Supplementary Note: Sequential replacements in a nanobody against a PTS EIIA type-1 domain from Sneathia

A histidine with a second histidine close by is the most distinctive feature of the surface studied here. The target is a PTS EIIA type-1 domain-containing protein from Sneathia, and domains of this family pass phosphate along during bacterial sugar uptake.

Target sequence: MGFFDLFKKKETNTKKVLIAPITGDVVPLDTVKDETFASKMLGDGVAIEPKESGVMLAPMDGVVDITPTLHAFTLESSDGVSILVHLGVDTVKLNGKGFEQLVESGTKVKAGDGIIKYDLAFLKENAPSVTSPVIVLESDEYKNIQKYEGQSVHAGQEKIIEIEK

The histidine is H86, in a strand, and its neighbor H71 lies in a loop. Around them the target offered a greasy patch (M41, L42, L84, V92) and an acidic rim (D65, E76, E138, E141). Structures and outcomes alike were computed by a structural model, not measured, so every effect described below is a plausible but unverified prediction.

The binder was a nanobody of 122 residues, numbered sequentially along the chain.

Starting nanobody sequence: QVQLVESGGGSVQPGESLRLSCQASGRILKVISTAWYRQAPGKQRELVARIRSFGRIKYGDSAWGRFTISRDNTRNTVYLQMTSLNVEDTAVYYCNGFDLVVDEDSDFGVYWGRGTQVTVSS

This is the structural model for those sequences.
Amino acid sequence: MGFFDLFKKKETNTKKVLIAPITGDVVPLDTVKDETFASKMLGDGVAIEPKESGVMLAPMDGVVDITPTLHAFTLESSDGVSILVHLGVDTVKLNGKGFEQLVESGTKVKAGDGIIKYDLAFLKENAPSVTSPVIVLESDEYKNIQKYEGQSVHAGQEKIIEIEK
Amino acid sequence: QVQLVESGGGSVQPGESLRLSCQASGRILKVISTAWYRQAPGKQRELVARIRSFGRIKYGDSAWGRFTISRDNTRNTVYLQMTSLNVEDTAVYYCNGFDLVVDEDSDFGVYWGRGTQVTVSS
Repeated sequence: MGFFDLFKKKETNTKKVLIAPITGDVVPLDTVKDETFASKMLGDGVAIEPKESGVMLAPMDGVVDITPTLHAFTLESSDGVSILVHLGVDTVKLNGKGFEQLVESGTKVKAGDGIIKYDLAFLKENAPSVTSPVIVLESDEYKNIQKYEGQSVHAGQEKIIEIEK
Repeated sequence: QVQLVESGGGSVQPGESLRLSCQASGRILKVISTAWYRQAPGKQRELVARIRSFGRIKYGDSAWGRFTISRDNTRNTVYLQMTSLNVEDTAVYYCNGFDLVVDEDSDFGVYWGRGTQVTVSS
């Protein structure tokens, strides 16, 4: 193994890729109509404007924790990265309506696994916004958070965030 | 409303130990993480330790090998055991919590305690 190979191996171990959990348009986090998200109080990230009903997918491997109201989940990787995927704004108030849980909290999942099914038409009618934050929790702890905004993505396919530890 | 109350601060000599406690009061719905931060005079607030809902722990550089974070879910309390204290550990120590609110008006809660002073001097 040459010097260049060792350098590549080390650099690869410090990066984490998040794939799109939702099909839609990736927009800046500061467009979210909720100041706590938009101000990055929970961390840096992106948001997705959903284009269709579907299934929120795991953006990376990890252990999932789902809210009882089914509007959000957190995911924690084995290397300690935690993220929040939150569908819409004020969707906690829907008390599970428009959502269907597909896995139990505490389940180990792989990137691309289905977590929560959602009904976009219902959400558009019953929530003030469907713009959906994807947050790297405590993002200040990382060297860099690369965001891939301004693109249309399909759930499970495109990279939306790359974390440099 | 949720409140975080720190305790266990005080004045000690170099080499001694302290245990800080952070107790949550009020309505607690879903704790994602609890952390200790500190801020020395003239410095920025820095992470000391964090414990997440599934027990994963991260230590800041200043805590390496000397501090231990732990959680007692039955008491709704997170502890920071500090050993081998030195003068550079003098700071206000803050408890921080992140919680998902599931049956109130808000999607989540971010909470900070008022802090507890730790002073290390001979």

In the starting model, the CDR2 arginines R50, R52 and R56 and lysine K58 faced the acidic rim, K30 of CDR1 paired with D65, and I32 lay against T74. In CDR3, D107 hydrogen-bonded to H86, while F98, F108 and V110 covered the greasy patch. Each round below altered the running best, which at the outset was this starting design.

Round 1. Basically, R56S+V110I was predicted to push binding upward, by a plain margin, and the pair became the running best. Position 56 is in CDR2, where the binder's R56 had formed a salt bridge with the target's E76 and a hydrogen bond to the backbone of S78. The shorter S56 kept only a hydrogen bond to E76. In CDR3, I110 rested on M41 and L42 just as V110 had, and the neighboring V101 gained contact with T67. Isoleucine's slightly larger greasy surface may have suited M41 and L42, but the two replacements were not separated.

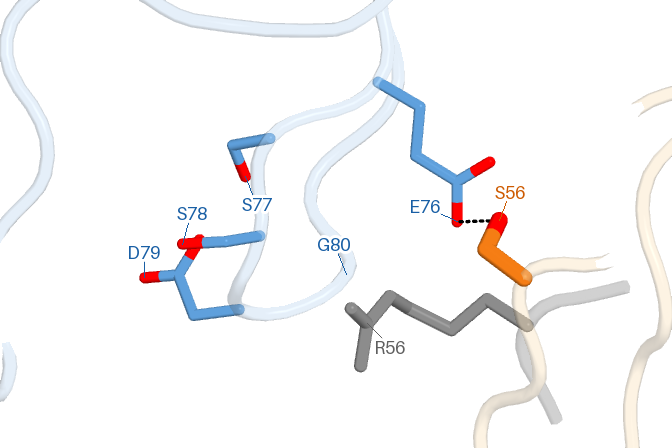
Close-up of R56S, with the old side chain in gray, the new one in orange and the target's E76, S77, S78, D79 and G80 in blue. Here and below, any dashes link polar atoms that lie close in one sampled model; the text follows the consensus of the predictions, so the two can differ.

Round 2. My guess from the model is that I32Y+S33G weakens binding, and the running best stayed as it was. Both positions are in CDR1. Y32 still lay against the target's T74, as I32 had, while G33 lost the marginal touch that S33 had made on E138. Nearby, the binder's K30 no longer formed its salt bridge with D65. Losing that charge pair is a likely contributor, though the model does not say which replacement caused it.

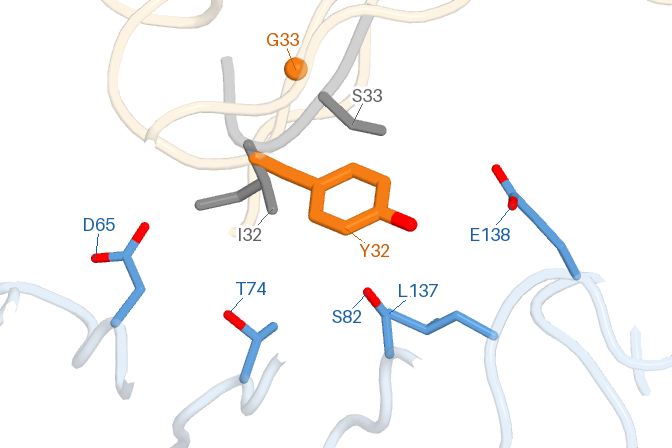
Close-up of I32Y and S33G, with the target's D65, T74, S82, L137 and E138.

Round 3. If this binder is edited by I32Y+G109N, it is expected to bind the target far less strongly, so the running best was kept. I32 of CDR1 had been lying against T74, and G109 of CDR3 had no steady contact with the target. With both replaced, the model could not settle on a placement for the binder, and no new contacts can be read with confidence. The old contacts do not explain so large a drop.

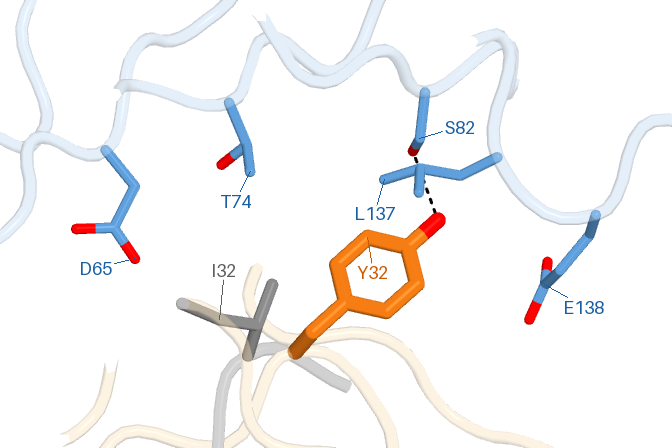
Close-up of I32Y, with the target's D65, T74, S82, L137 and E138.

Round 4. R52T+D107H yielded a binder that, compared to the running best, was predicted to grip the target far less firmly; it was not carried forward. R52 of CDR2 had formed a salt bridge with E138, a hydrogen bond to S82 and further contact with E76. D107 of CDR3 had hydrogen-bonded to both H71 and H86 and touched V92. The model gave no dependable placement for the variant. Threonine has no charge with which to replace the pairing to E138, which may have mattered, but the histidine at 107 could equally be to blame.

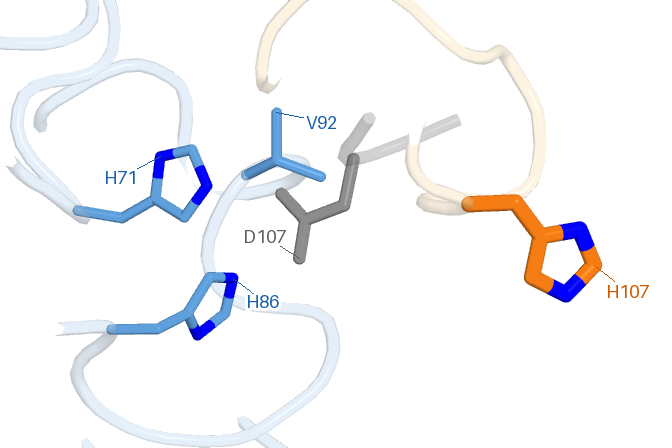
Close-up of D107H, with the target's H71, H86 and V92.

Round 5. Basically, I32L+L100I+I110S was predicted to push binding sharply downward, and the running best stood. I32 of CDR1 had touched T74, L100 of CDR3 had touched T67 and T74, and I110, also in CDR3, had covered M41 and L42. The variant's position on the target was left unresolved. One plausible reason is that serine, small and polar, is a poor partner for the greasy M41 and L42; the other two replacements exchanged one greasy side chain for another of the same size.

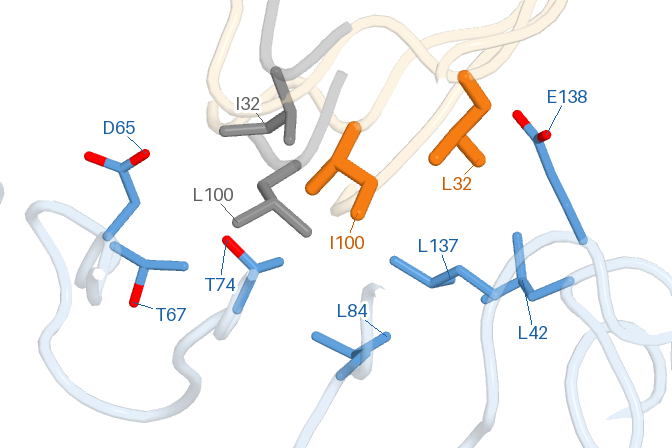
Close-up of L100I and I32L, with the target's L42, D65, T67, T74, L84, L137 and E138.

Round 6. My guess from the model is that S33A+R50H+F54L weakens binding greatly, and the running best was retained. S33 of CDR1 had made only slight contact with E138. R50 of CDR2 had formed salt bridges with both E138 and E141, and F54, also in CDR2, had lain against V63, D65 and G106. No trustworthy arrangement emerged with the three changes in place. Histidine is shorter than arginine and mostly uncharged at neutral pH, so it probably served the two glutamates poorly, although the trio was never split.

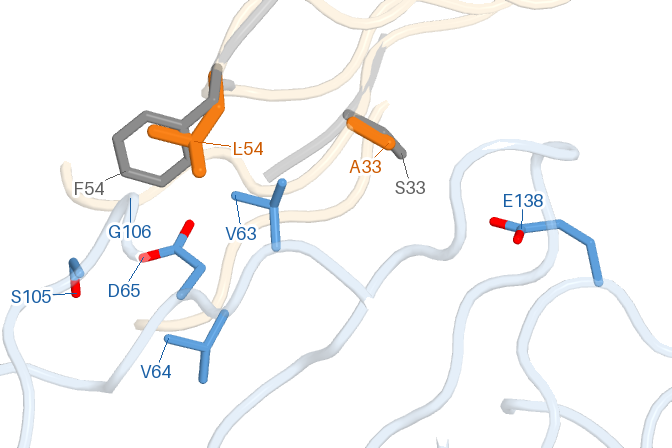
Close-up of F54L and S33A, with the variant laid onto the earlier design's pose and the target's V63, V64, D65, S105, G106 and E138 shown.

Round 7. If this binder is edited by R50F+F98W, it is expected to bind the target far less strongly, and the running best did not change. R50 of CDR2 had paired with E138 and E141, while F98 of CDR3 had rested on L42 and L137. The model lost track of where the binder should sit. Phenylalanine cannot form a salt bridge with either glutamate, a likely handicap, but the bulkier tryptophan at 98 may have contributed as well.

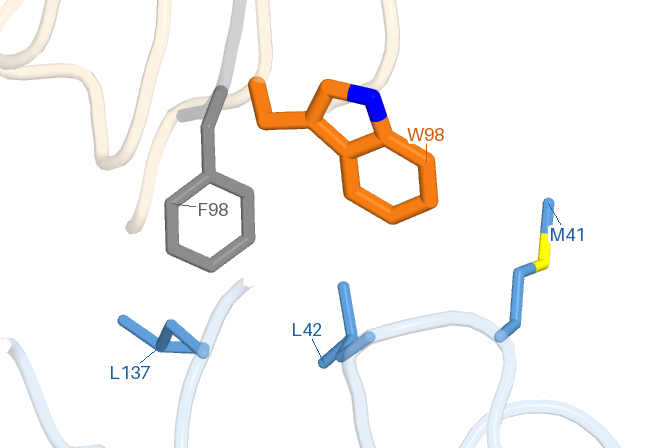
Close-up of F98W, with the target's M41, L42 and L137.

Round 8. K30R+R50L+F54N yielded a binder that, compared to the running best, was predicted to grip the target far less firmly, so it was set aside. K30 of CDR1 had formed a salt bridge with D65, R50 of CDR2 had paired with E138 and E141, and F54 of CDR2 had covered V63, D65 and G106. The variant's placement was too uncertain to read. K30R preserved the positive charge, whereas R50L removed one that had faced two acids, and that may be part of the cause.

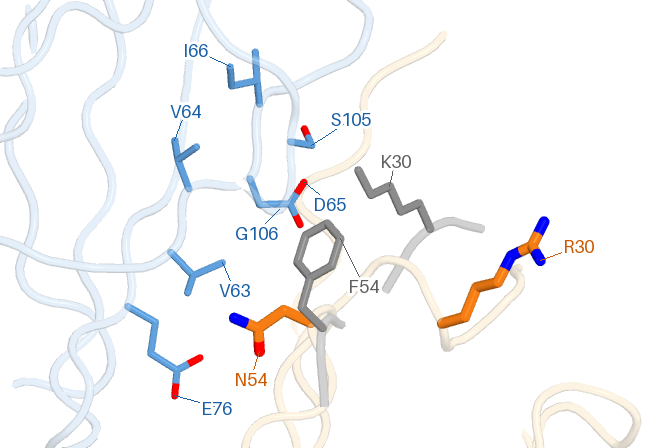
Close-up of F54N and K30R, with the variant laid onto the earlier design's pose and the target's V63, V64, D65, I66, E76, S105 and G106 shown.

Round 9. Basically, F54T+F98W+D107L was predicted to push binding sharply downward, leaving the running best in place. F54 of CDR2 had touched V63, D65 and G106. In CDR3, F98 had rested on L42 and L137, and D107 had hydrogen-bonded to H71 and H86. Again the model reached no firm view of the complex. Leucine's side chain cannot hydrogen-bond to the two histidines, which is one plausible reason among the three replacements.

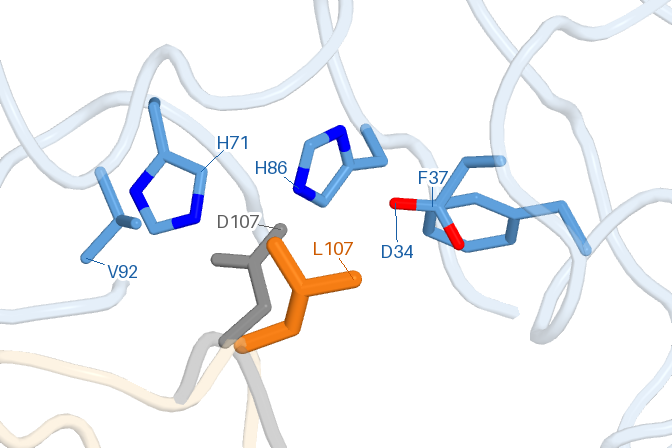
Close-up of D107L, with the target's D34, F37, H71, H86 and V92.

Round 10. My guess from the model is that K30G+I32Y+F98L leaves binding about unchanged, and the running best was not displaced. In CDR1, G30 gave up K30's salt bridge with D65, while Y32 kept I32's contact with T74 and added contact with L137 and a hydrogen bond to S82. In CDR3, L98 only grazed L42 and L137, where F98 had sat firmly, and L100 lost its contact with T67. The new contacts of the larger, polar-tipped tyrosine may have offset the losses.

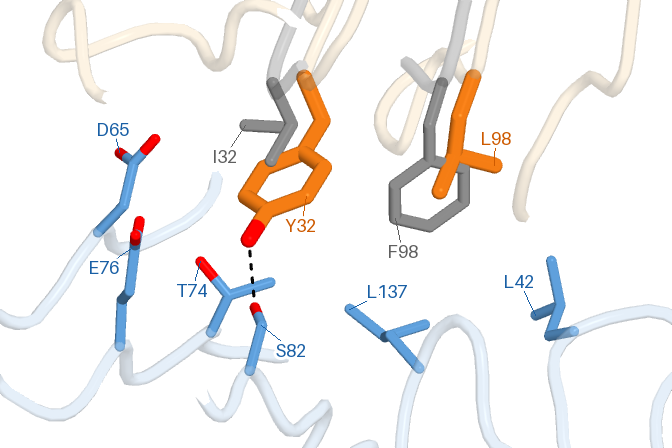
Close-up of I32Y and F98L, with the target's L42, D65, T74, E76, S82 and L137.

Round 11. If this binder is edited by I32F+S56R+F98L, it is expected to bind the target less strongly, so the running best held. F32 of CDR1 lay against T74 as I32 had. In CDR2, R56 formed a salt bridge with E76, a hydrogen bond to the backbone of S77 and contact with V63, where S56 had made a single hydrogen bond to E76. L98 of CDR3 only skimmed L42 and L137, and K30 lost its salt bridge with D65. The charge pair gained at 56 apparently did not make up for what was lost elsewhere.

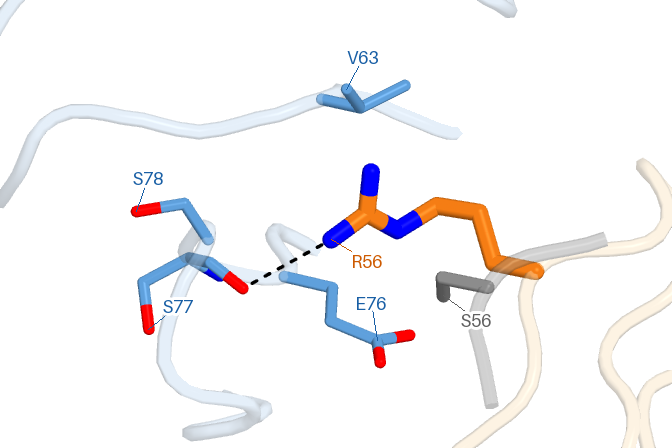
Close-up of S56R, with the target's V63, E76, S77 and S78.

Round 12. I32L+S33P+R50K yielded a binder that, compared to the running best, was predicted to grip the target far less firmly, and it was dropped. I32 and S33 of CDR1 had touched T74 firmly and E138 slightly, and R50 of CDR2 had paired with E138 and E141. No reliable placement was obtained. Since lysine keeps arginine's positive charge, loss of charge cannot be the explanation; proline, which restricts the backbone, may have disturbed CDR1.

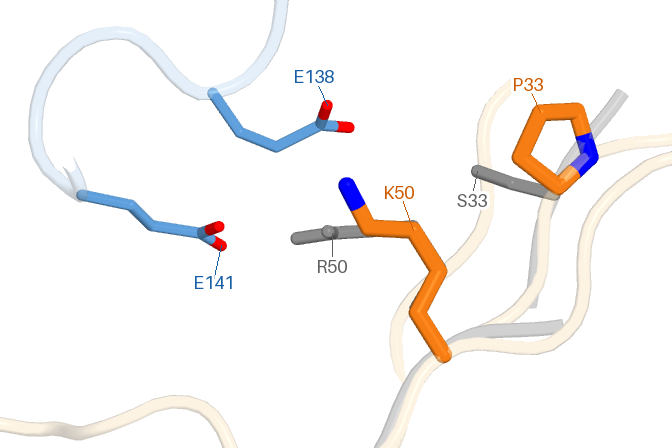
Close-up of R50K and S33P, with the variant laid onto the earlier design's pose and the target's E138 and E141 shown.

Round 13. Basically, S53D+D107W+I110L was predicted to push binding downward, and the running best remained. S53 of CDR2 had hydrogen-bonded to D65, and D53 made no steady contact. In CDR3, W107 gave up D107's hydrogen bonds to H71 and H86 and lay instead on T36, F37, L42 and V92, while L110 barely reached M41. R50 also lost its packing against E138. Placing a negative aspartate near the target's D65 probably invited repulsion, though the share of each replacement is unknown.

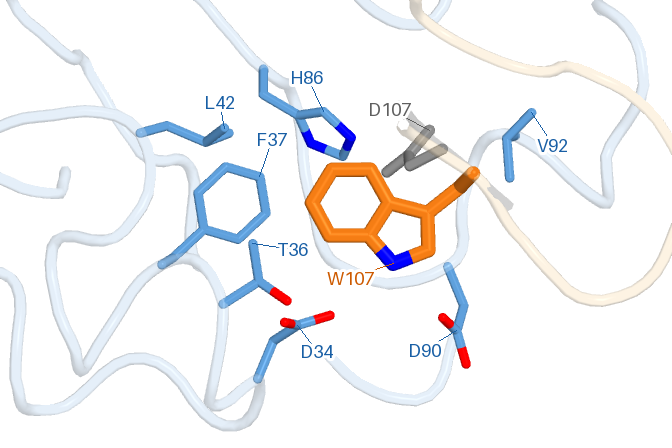
Close-up of D107W, with the target's D34, T36, F37, L42, H86, D90 and V92.

Round 14. My guess from the model is that K58R+F108M leaves binding about unchanged, so the running best was kept. In CDR2, R58 maintained K58's salt bridge with E141 and added a hydrogen bond to that residue's backbone. In CDR3, M108 stayed on F37 and L42, exchanging F108's contact with T36 for one with L84, while L100 lost contact with T74. Both replacements preserved the character of the original side chain, one positive and one greasy, which fits the flat result.

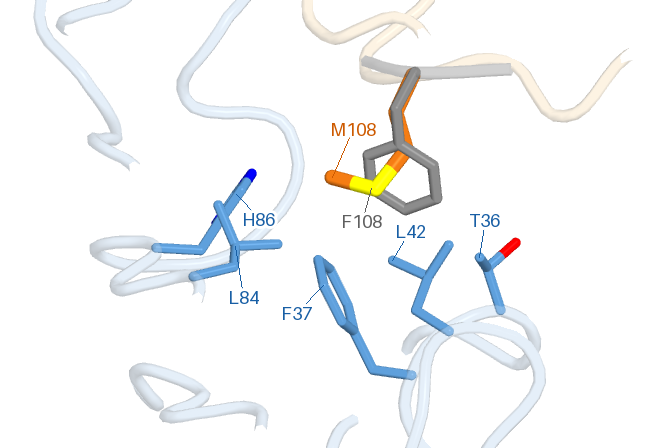
Close-up of F108M, with the target's T36, F37, L42, L84 and H86.

Round 15. If this binder is edited by F54L+I57T+D105P, it is expected to bind the target far more strongly, and the trio became the running best. In CDR2, L54 touched only D65, where F54 had also reached V63 and G106; position 57 met nothing steadily before or after. In CDR3, D105 had brushed V92 and K93, and P105 brushed D34. The whole binder shifted on the target: L100 gained H71 and F108 gained A72, while R52 lost contact with E76, L100 with T74 and V101 with T67. These exchanges do not account for so large a gain. Proline may have stiffened CDR3, but that is only a possibility.

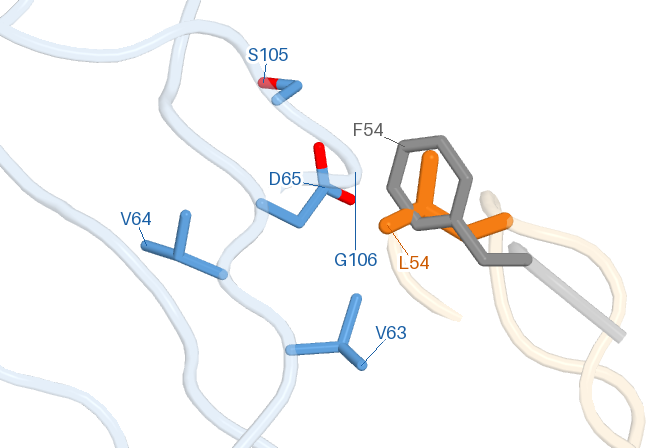
Close-up of F54L, with the target's V63, V64, D65, S105 and G106.

Round 16. F98L+D99I+G109N yielded a binder that, compared to the running best, was predicted to grip the target more firmly, by a plain margin, and it became the running best. All three positions are in CDR3. L98 kept F98's contact with L137 but gave up L42. Position 99 made no steady contact before or after, and N109 added only a faint touch on T36. Nearby, S106 gained a hydrogen bond to T36, which may have helped, though no single replacement can be credited.

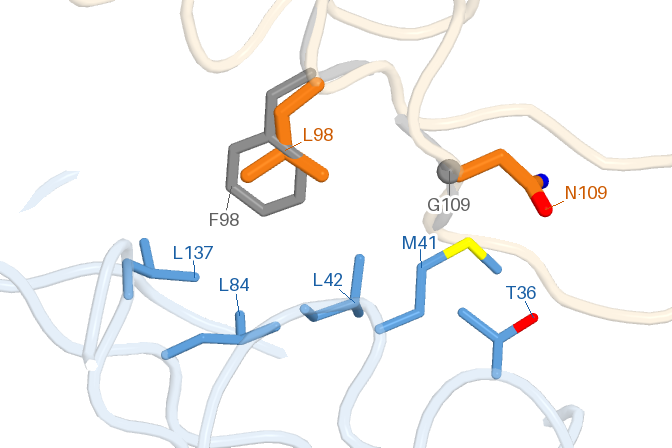
Close-up of F98L and G109N, with the target's T36, M41, L42, L84 and L137.

The product of round 16 was the best design overall, predicted to bind far more strongly than the starting nanobody. It combined the replacements of rounds 1, 15 and 16.

Final nanobody sequence: QVQLVESGGGSVQPGESLRLSCQASGRILKVISTAWYRQAPGKQRELVARIRSLGSTKYGDSAWGRFTISRDNTRNTVYLQMTSLNVEDTAVYYCNGLILVVDEPSDFNIYWGRGTQVTVSS

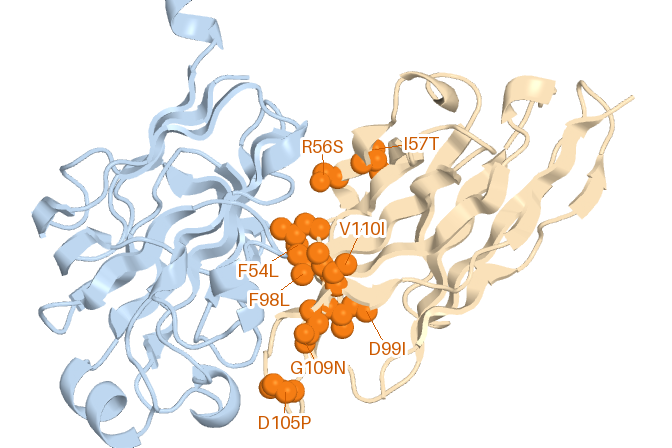
The whole final complex, with the target in pale blue, the binder in pale orange and the side chains that differ from the start as orange spheres.

What this target wants from a binder, according to these predictions, is first of all positive charge against its acidic rim. They favor arginine at 50, facing E138 and E141: H, F, L and even K there all appeared in variants that fared far worse, though always with other replacements. Arginine at 52, facing E138, was replaced only once, also in a failing pair. At 58, K and R both seemed to serve opposite E141. K30 paired usefully with D65, yet one variant without it held level.

Next to the histidines, the predictions favor keeping D107, which hydrogen-bonds to H71 and H86; H, L and W all accompanied losses. The greasy patch calls for greasy side chains. I110 suited M41 and L42, whereas S and L there came with poorer results, and either F or M appeared acceptable at 108. At 98, leucine belongs to the best design but also featured in a level and a weaker variant, while tryptophan appeared only in large drops.

Small polar side chains fitted positions 53 and 56, near D65 and E76, and an added negative charge at 53 looks unwise. In CDR1, no replacement of I32 or S33 gave an improvement. L54, P105 and N109 all belong to the best design, but their separate effects remain unknown, and L54 and N109 also occurred in combinations that failed.